Scientist: The target is a DUF771 domain-containing protein from Lactococcus, possibly just one domain of it, and the binder is an antibody Fv.

The target sequence is: MEQQMLTAQVTLVIPEDKVLIDKVEYQELKKSHLVTIDSMQEFCSYAGWSPDTMTKILLKPSIRNSIDIERNEEGWAYYGLGQGNHWWFLAEQAMDFIKNDLKKYIGK

The starting design is: VH: QVQLVESGPALVKPTQTLTLTCSFSGFSLSAGRISFSWIRQPPGKALEWLALIGPIGRQSYSSSLKTRLTISKDTSKSQVVLTMTNMDPVDTATYYCARLSSLSPGIGQTVALWGRGTLVTVSS VL: QPVLTQPPSASGTPGQRVTISCSGSSSNFEDLEISWYQQVPGTAPKLLIYGNDKRPSGVPDRFSGSKSATSASLAISGLQSEDEADYYCAALDDTGTYRVVFGGGTKLTVL

Structure prediction before any mutation:
């Protein structure tokens, strides 16, 4: 059965459009007033790139290993791959990437 | 100064539930994004991965054992807990708690730090 | 699905260079980052190599790693008697259930 399970601490089945975050981590994000970018479309609107182009870049292993929030403790992008998942981003790091790093991938 | 210490050693009877606690220390406030794994090694045999809890709290389990395993993390208590139900003599092994780390820019996380391990013996 | 395959044993004499291989059966092996662990009998594994070819602080430079599309290698140059141990390759794989994959281990004997 693929059902969310609860344990003595917190063990939850995560709904398809939600992410489980440790309580301390959640409180830290709240204190910093972090805003998320809630779709690939929104992210691309800030970059001026098409979703297809951006997705190809972000799927490169060297980039994904750095920014995927599931692969790297300093990651900031949730890869919306598979059914029921959608891309979302920690806004501060995502905007920094657009401003400072994205140009490295133009035409290359 | 980062340390991982498994509870135990433990003697467990068949069908009982094993609960192992990994106490971690030396971590900063960002410890909530730190991933942990449990890995076991039967005497004289290879390492066998059991469970992982990832940077944003997603749990994953060995496919052959997933109905018996639960992993959880409580950063306020500095603990990672493994529960394994319905223990059997074949589950006798050294159980390791491990921390994953992103050790270099552009490199994903790696099993980087191991606890010393704790022996779990399942015997009647 | 991913399986990491290692030879069950390897040997060498002091001063020699030995290589331990790790090959993957899955199409995503090229994208995996391989790590290597040394385990002296009776002790916990210790990280030797991560990110295919990187050494953590404190690991001698006579240990080196390399990787191709279908295999990875751990090389030990200047073999010493204390290098006698079990060696494991490993990877994190998220092309299905997110998991750690270990090779079966290689027992290195220093003759």
């Amino acid at each position: 059965m693929e059902q969310q399970m609860l344990t003595a601490q917190v063990t939850l089945v995560i709904p398809e459009d939600k992410v489980l975050i440790d309580k301390v981590e959640y409180q830290e994000l709240k204190k910093s007033h972090l805003v998320t970018i809630d779709s690939m479309q929104e992210f691309c609107s800030y970059a001026g790139w098409s979703p297809d182009t951006m997705t190809k870049i972000l799927l490169k292993p060297s980039i994904r290993n750095s920014i995927d929030i599931e692969r790297n403790e300093e990651g900031w992008a949730y890869y919306g791959l598979g059914q029921g998942n959608h891309w979302w981003f920690l806004a501060e790091q995502a905007m920094d990437f657009i401003k400072n790093d994205l140009k490295k991938y133009i035409g290359k | 100064q980062v340390q991982l210490v498994e509870s135990g050693p433990a003697l467990v009877k068949p069908t009982q539930t094993l609960t192992l606690t990994c106490s971690f220390s030396g971590f900063s406030l960002s410890a909530g994004r730190i991933s942990f794994s449990w890995i076991r090694q039967p005497p004289g045999k290879a390492l066998e991965w059991l469970a992982l809890i990832g940077p944003i709290g997603r749990q994953s389990y060995s496919s052959s054992l997933k109905t018996r395993l639960t992993i959880s993390k409580d950063t306020s208590k500095s603990q990672v807990v493994l529960t394994m139900t319905n223990m059997d003599p074949v589950d006798t092994a050294t159980y390791y708690c491990a921390r994953l780390s992103s050790l270099s820019p552009g490199i994903g996380q790696t099993v980087a730090l191991w606890g010393r391990g704790t022996l779990v013996t399942v015997s009647s | 699905q991913p399986v990491l395959t290692q030879p069950p044993s390897a040997s060498g004499t002091p001063g020699q260079r030995v290589t331990i291989s790790c090959s993957g059966s899955s199409s995503n092996f090229e994208d995996l980052e391989i790590s290597w662990y040394q385990q002296v009998p009776g002790t916990a594994p210790k990280l030797l190599i991560y990110g295919n070819d990187k050494r953590p602080s404190g690991v001698p430079d006579r240990f080196s790693g390399s990787k191709s599309a279908t295999s990875a290698s751990l090389a030990i140059s200047g073999l010493q008697s204390e290098d006698e141990a079990d060696y494991y390759c490993a990877a994190l794989d998220d092309t299905g259930t997110y998991r750690v994959v270990f090779g079966g281990g290689t027992k290195l004997t220093v003759l």

Where do they meet?

Colleague: Mainly along target residues K60 to E73, a charge-rich stretch of helix and loop. All structures and binding effects here are computed, not measured. Numbering is sequential along each chain; antibody residues carry VH or VL, and unlabelled ones are the target's.

Scientist: What does VH Q109→I do?

Colleague: It ranks higher than the start and becomes the reference, the design that further edits build on. In CDR-H3, glutamine hydrogen-bonds to the E70 backbone and meets R71 through packing and a backbone bond. Isoleucine rests against N72 instead, in a shifted pose. The lost bonds make the gain hard to explain from contacts alone.

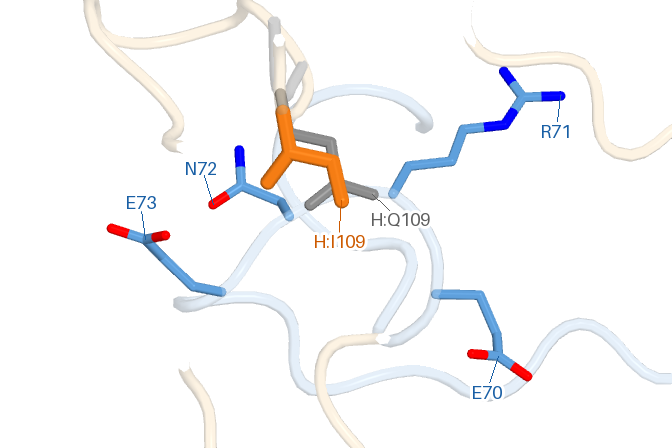
VH Q109→I near E70, R71 and N72, with the old side chain gray, the new one orange and target residues blue. Each close-up shows one of several predicted models, with close polar atoms joined by dashes; some don't hold up in repeat predictions, and the text doesn't count them.

Scientist: And VH R33→Y/S102→N/I109→V?

Colleague: That candidate ranks lower. VH N102 gains a hydrogen bond to E74 and VH V109 a backbone bond to N65, but VH Y33 only grazes E73, whose backbone the arginine bonds to. That loss may matter, though the edits aren't separated.

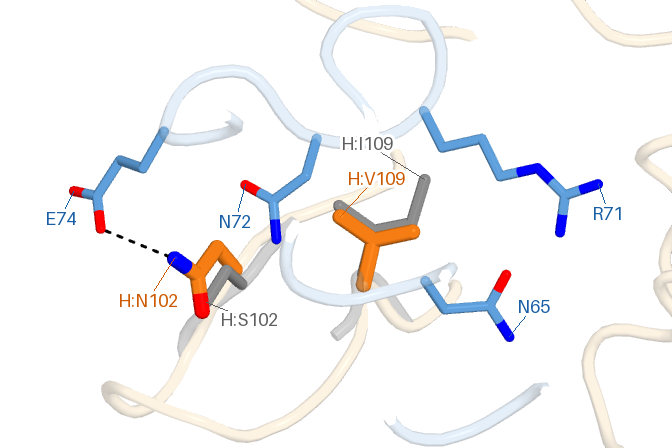
VH I109→V/S102→N near N65, N72 and E74, with the old binder overlaid on the new pose.

Scientist: What about VH S102→K alone?

Colleague: It comes out behind in the prediction. This CDR-H3 serine just brushes N72, whereas lysine lies against N72 and E73 and forms a salt bridge with E74. The pose moves, so accommodating the longer chain may cost more than the charge pair returns.

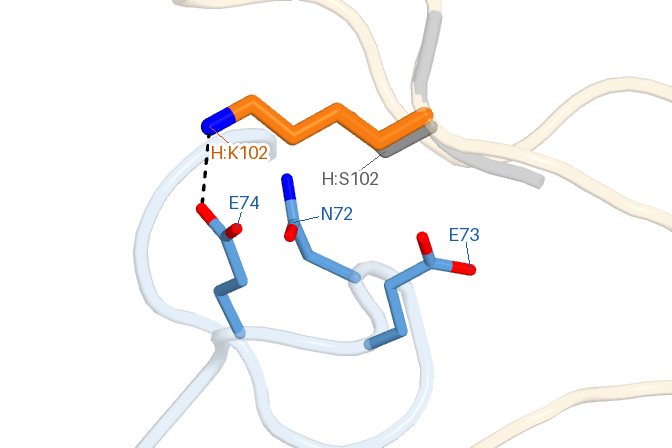
VH S102→K beside N72, E73 and E74.

Scientist: How does VH G108→L fare?

Colleague: It ranks far worse. Glycine hardly reaches N65 and N72; leucine presses against N65 and R71, the pose shifts, and neighbouring VH I109 loses N72. Perhaps CDR-H3 needs glycine's small size or backbone freedom here.

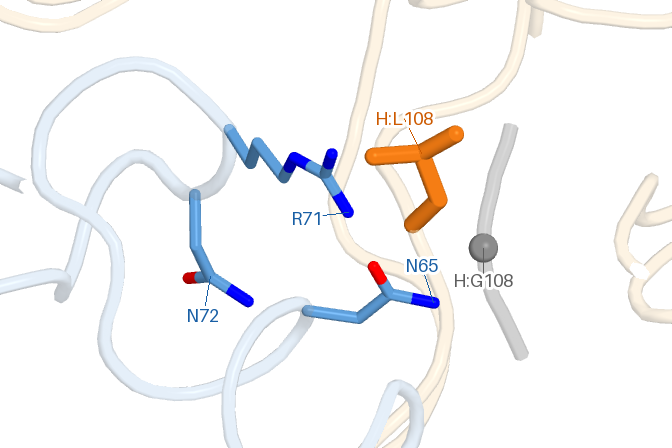
VH G108→L beside N65, R71 and N72.

Scientist: Suppose VH I107→V/I109→L is combined with VL E33→Q?

Colleague: The ranking is about level, so the reference stays. VH V107 turns a faint contact with N72 into a backbone hydrogen bond, VH L109 trades N72 for R71 and E73, and VL Q33 meets N65 where glutamate has no stable partner. The interface rearranges without a clear predicted benefit.

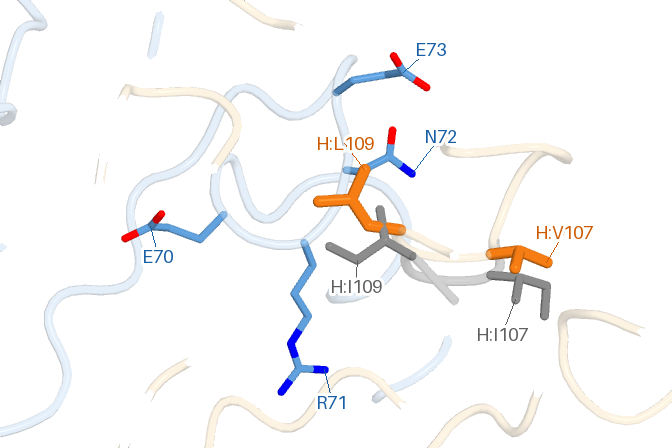
VH I107→V/I109→L near R71, N72 and E73.

Scientist: What happens with VH R99→F?

Colleague: It ranks lower. The CDR-H3 arginine forms a salt bridge with E73, while phenylalanine finds no lasting contact, and VH I109 slips off N72. An uncharged ring is probably a poor substitute opposite this carboxylate.

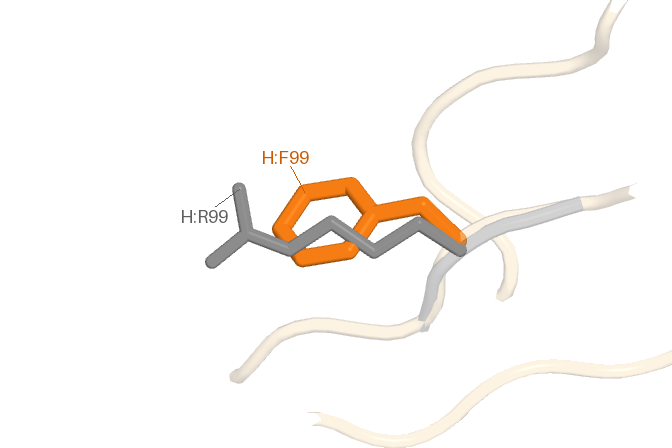
VH R99→F, with the old binder overlaid on the new pose.

Scientist: And VH S102→G?

Colleague: That falls far behind in the prediction. Serine's contact with N72 is marginal, yet with glycine the antibody cannot be placed reliably. Extra loop flexibility is one possibility, but there are no trustworthy new contacts to judge by.

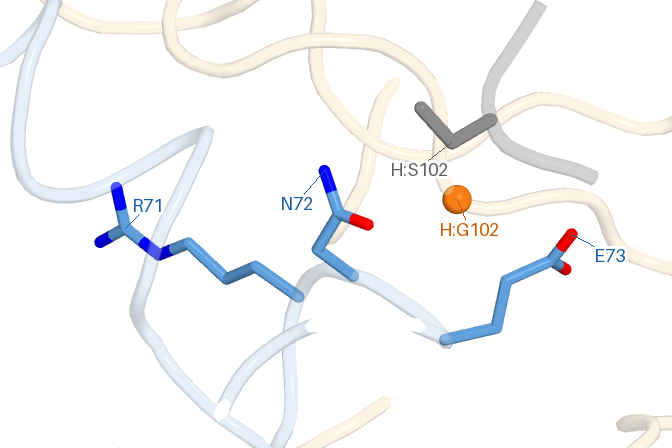
VH S102→G near R71, N72 and E73, with the variant overlaid on the reference pose.

Scientist: On the light chain, what does VL Y98→F do?

Colleague: It comes out ahead in the prediction and joins VH I109 in the reference. The CDR-L3 tyrosine has no persistent contact by this stage, whereas phenylalanine lies against R71, and VH I109 gains a backbone hydrogen bond with N65. Removing the hydroxyl may let the ring settle beside arginine, a common partner for aromatics.

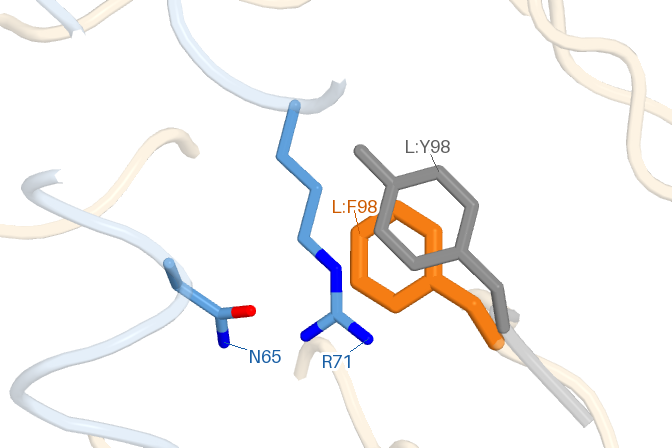
VL Y98→F near N65 and R71, with the old binder overlaid on the new pose.

Scientist: How about VH P55→E/R58→K with VL D31→M?

Colleague: This candidate ranks far lower. It yields no dependable pose. In the reference, VH P55 nestles against E70 through E73, VH R58 pairs with E70, and VL D31 pairs with K60. Placing glutamate among acidic residues could hurt, as could removing K60's partner, but neither effect is isolated.

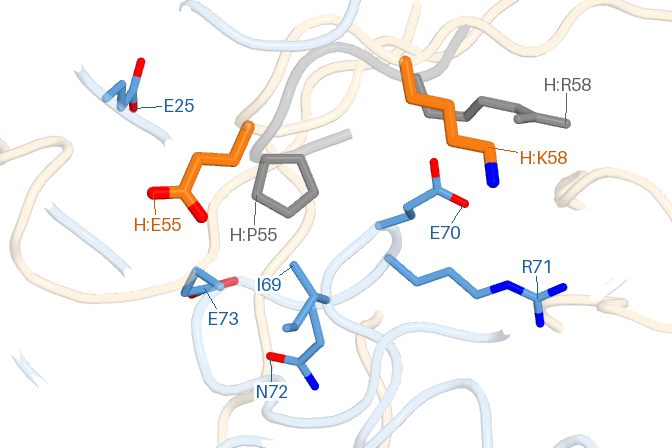
VH P55→E/R58→K near E70 and E73, with the variant overlaid on the reference pose.

Scientist: What if the only edit is VL D31→N?

Colleague: It ranks far worse. The CDR-L1 aspartate sits against K60 and P61, with a salt bridge to K60 and a backbone bond to S62. Asparagine merely skims P61, and the altered pose also separates VH R99 from E73. Since the two side chains are similar in size, the negative charge probably matters.

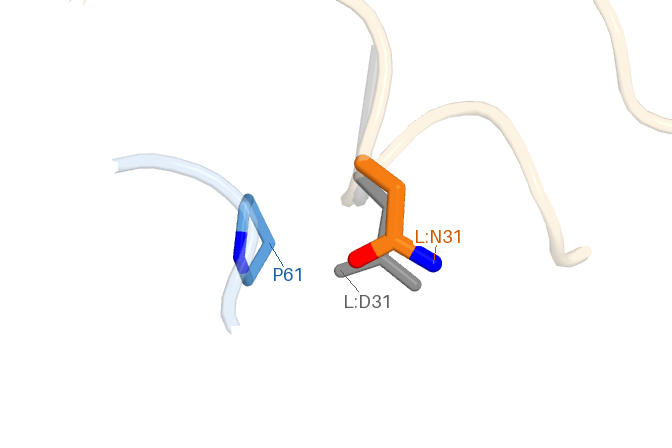
VL D31→N beside P61, with the old binder overlaid on the new pose.

Scientist: Where does VH G57→D land?

Colleague: Far behind in the prediction. The CDR-H2 glycine grazes L20; aspartate finds no regular partner, and adjacent VH I56 loses its packing with I69. The added side chain or its charge may disturb the loop.

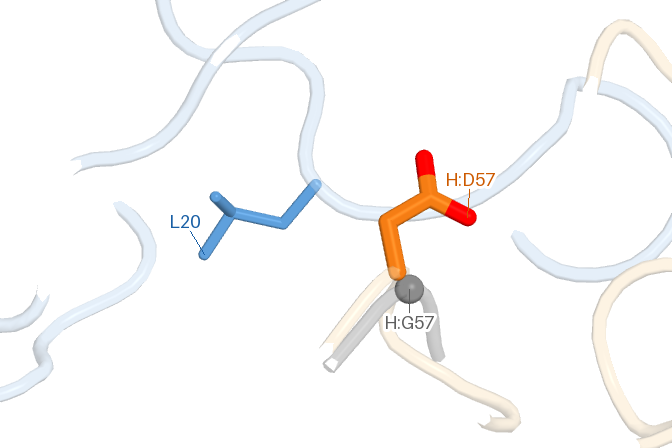
VH G57→D near L20, with the old binder overlaid on the new pose.

Scientist: And VH G108→Q?

Colleague: It ranks worse. Glutamine reaches N65 and R71 where glycine makes only glancing contacts, but the pose moves: VH P55 loses R71 and E73, and VH I109 loses its bond to N65. With leucine also behind, both polar and nonpolar bulk seem unwelcome here.

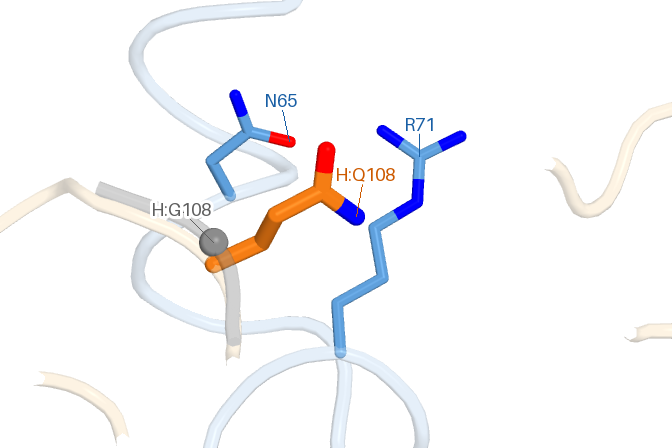
VH G108→Q near N65 and R71, with the old binder overlaid on the new pose.

Scientist: What does VH I109→L change?

Colleague: The candidate ranks far lower. Isoleucine touches R71 and N72 while its backbone bonds to N65. Leucine keeps only R71 and moves its backbone bond there, and VH P55 loses much of its packing. The two are isomers, so the position of the branch apparently influences how the antibody sits.

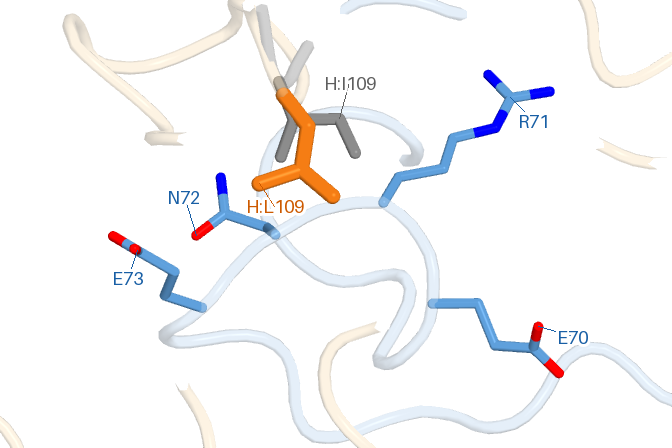
VH I109→L near R71 and N72, with the old binder overlaid on the new pose.

Scientist: How does VH I34→L/I56→L/R58→K compare?

Colleague: It ranks better, and all three edits enter the reference. VH position 34 has no stable target contact either way. VH L56 keeps I69 but gives up I21 and E70, while VH K58 preserves the E70 salt bridge and adds packing there. VH L29 also gains contact with E73. A better fit around this acidic loop is plausible, though no single edit can take the credit.

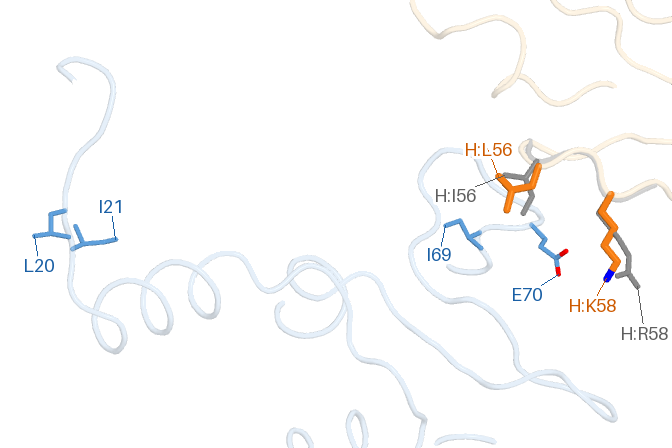
VH I56→L/R58→K near I21, I69 and E70.

Scientist: And VH I109→L on this reference?

Colleague: It comes out behind in the prediction. Leucine retains both R71 and N72 this time, but the backbone bond to N65 disappears again. That suggests isoleucine holds the main chain in a more suitable position.

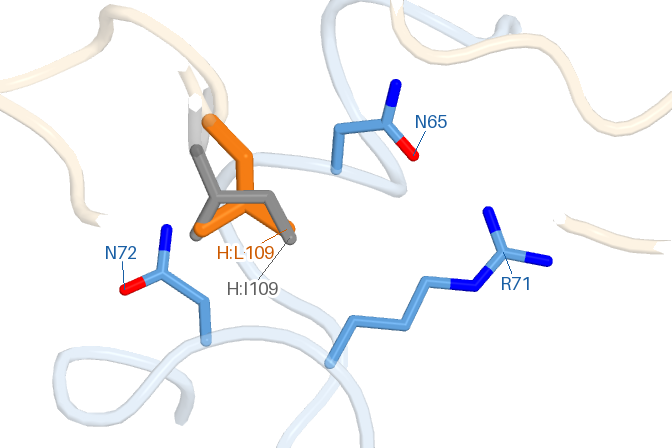
VH I109→L beside N65, R71 and N72.

Scientist: What about VL D31→Y?

Colleague: It ranks lower. Tyrosine preserves the packing against K60 and P61 and the backbone bond with S62, but a hydrogen bond replaces the salt bridge to K60. As with asparagine, the missing charge is a likely cause.

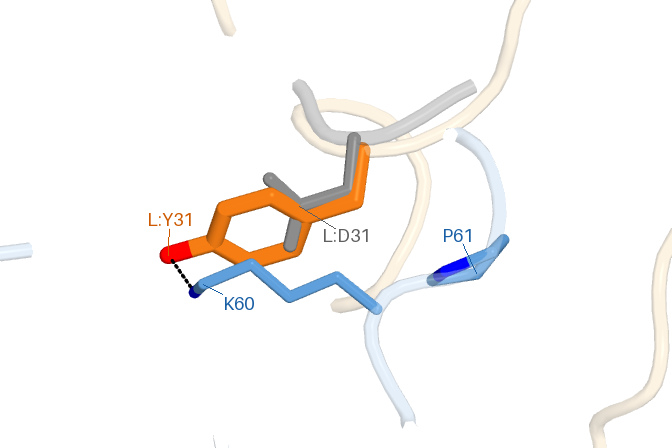
VL D31→Y beside K60 and P61.

Scientist: Which design ranks highest overall?

Colleague: The one carrying VH I34→L/I56→L/R58→K/Q109→I and VL Y98→F. It ranks far better than the start, and its interface is predicted with confidence.

Its sequence is: VH: QVQLVESGPALVKPTQTLTLTCSFSGFSLSAGRLSFSWIRQPPGKALEWLALIGPLGKQSYSSSLKTRLTISKDTSKSQVVLTMTNMDPVDTATYYCARLSSLSPGIGITVALWGRGTLVTVSS VL: QPVLTQPPSASGTPGQRVTISCSGSSSNFEDLEISWYQQVPGTAPKLLIYGNDKRPSGVPDRFSGSKSATSASLAISGLQSEDEADYYCAALDDTGTFRVVFGGGTKLTVL

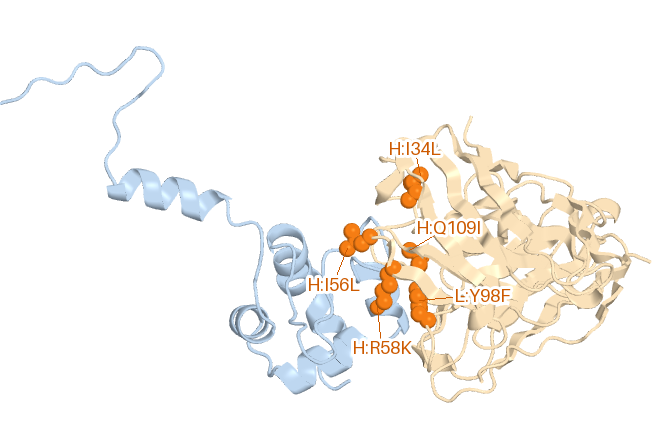
The final complex, with the target pale blue, the binder pale orange and side chains that differ from the start as orange spheres.

Scientist: So what does this target want from a binder?

Colleague: The predictions favor complementary charges: aspartate at VL 31 facing K60 and arginine at VH 99 facing E73, both supported by single edits. The best design also pairs VH K58 with E70 and VL D94 with R71, and keeps VH R33 on the E73 backbone. Around those, the favored packing comes from isoleucine at VH 109 against R71 and N72, with its backbone bonded to N65, and phenylalanine at VL 98 against R71. VH P55 and VH L56 cover I69 to E73, though neither is varied alone.

The predictions also favor keeping glycine at VH 57 and VH 108, and serine at VH 102. They disfavor neutralizing the partners of K60 and E73, treating leucine as interchangeable with VH I109, and adding bulk to CDR-H3 just to gain contacts, since a new contact can displace existing ones.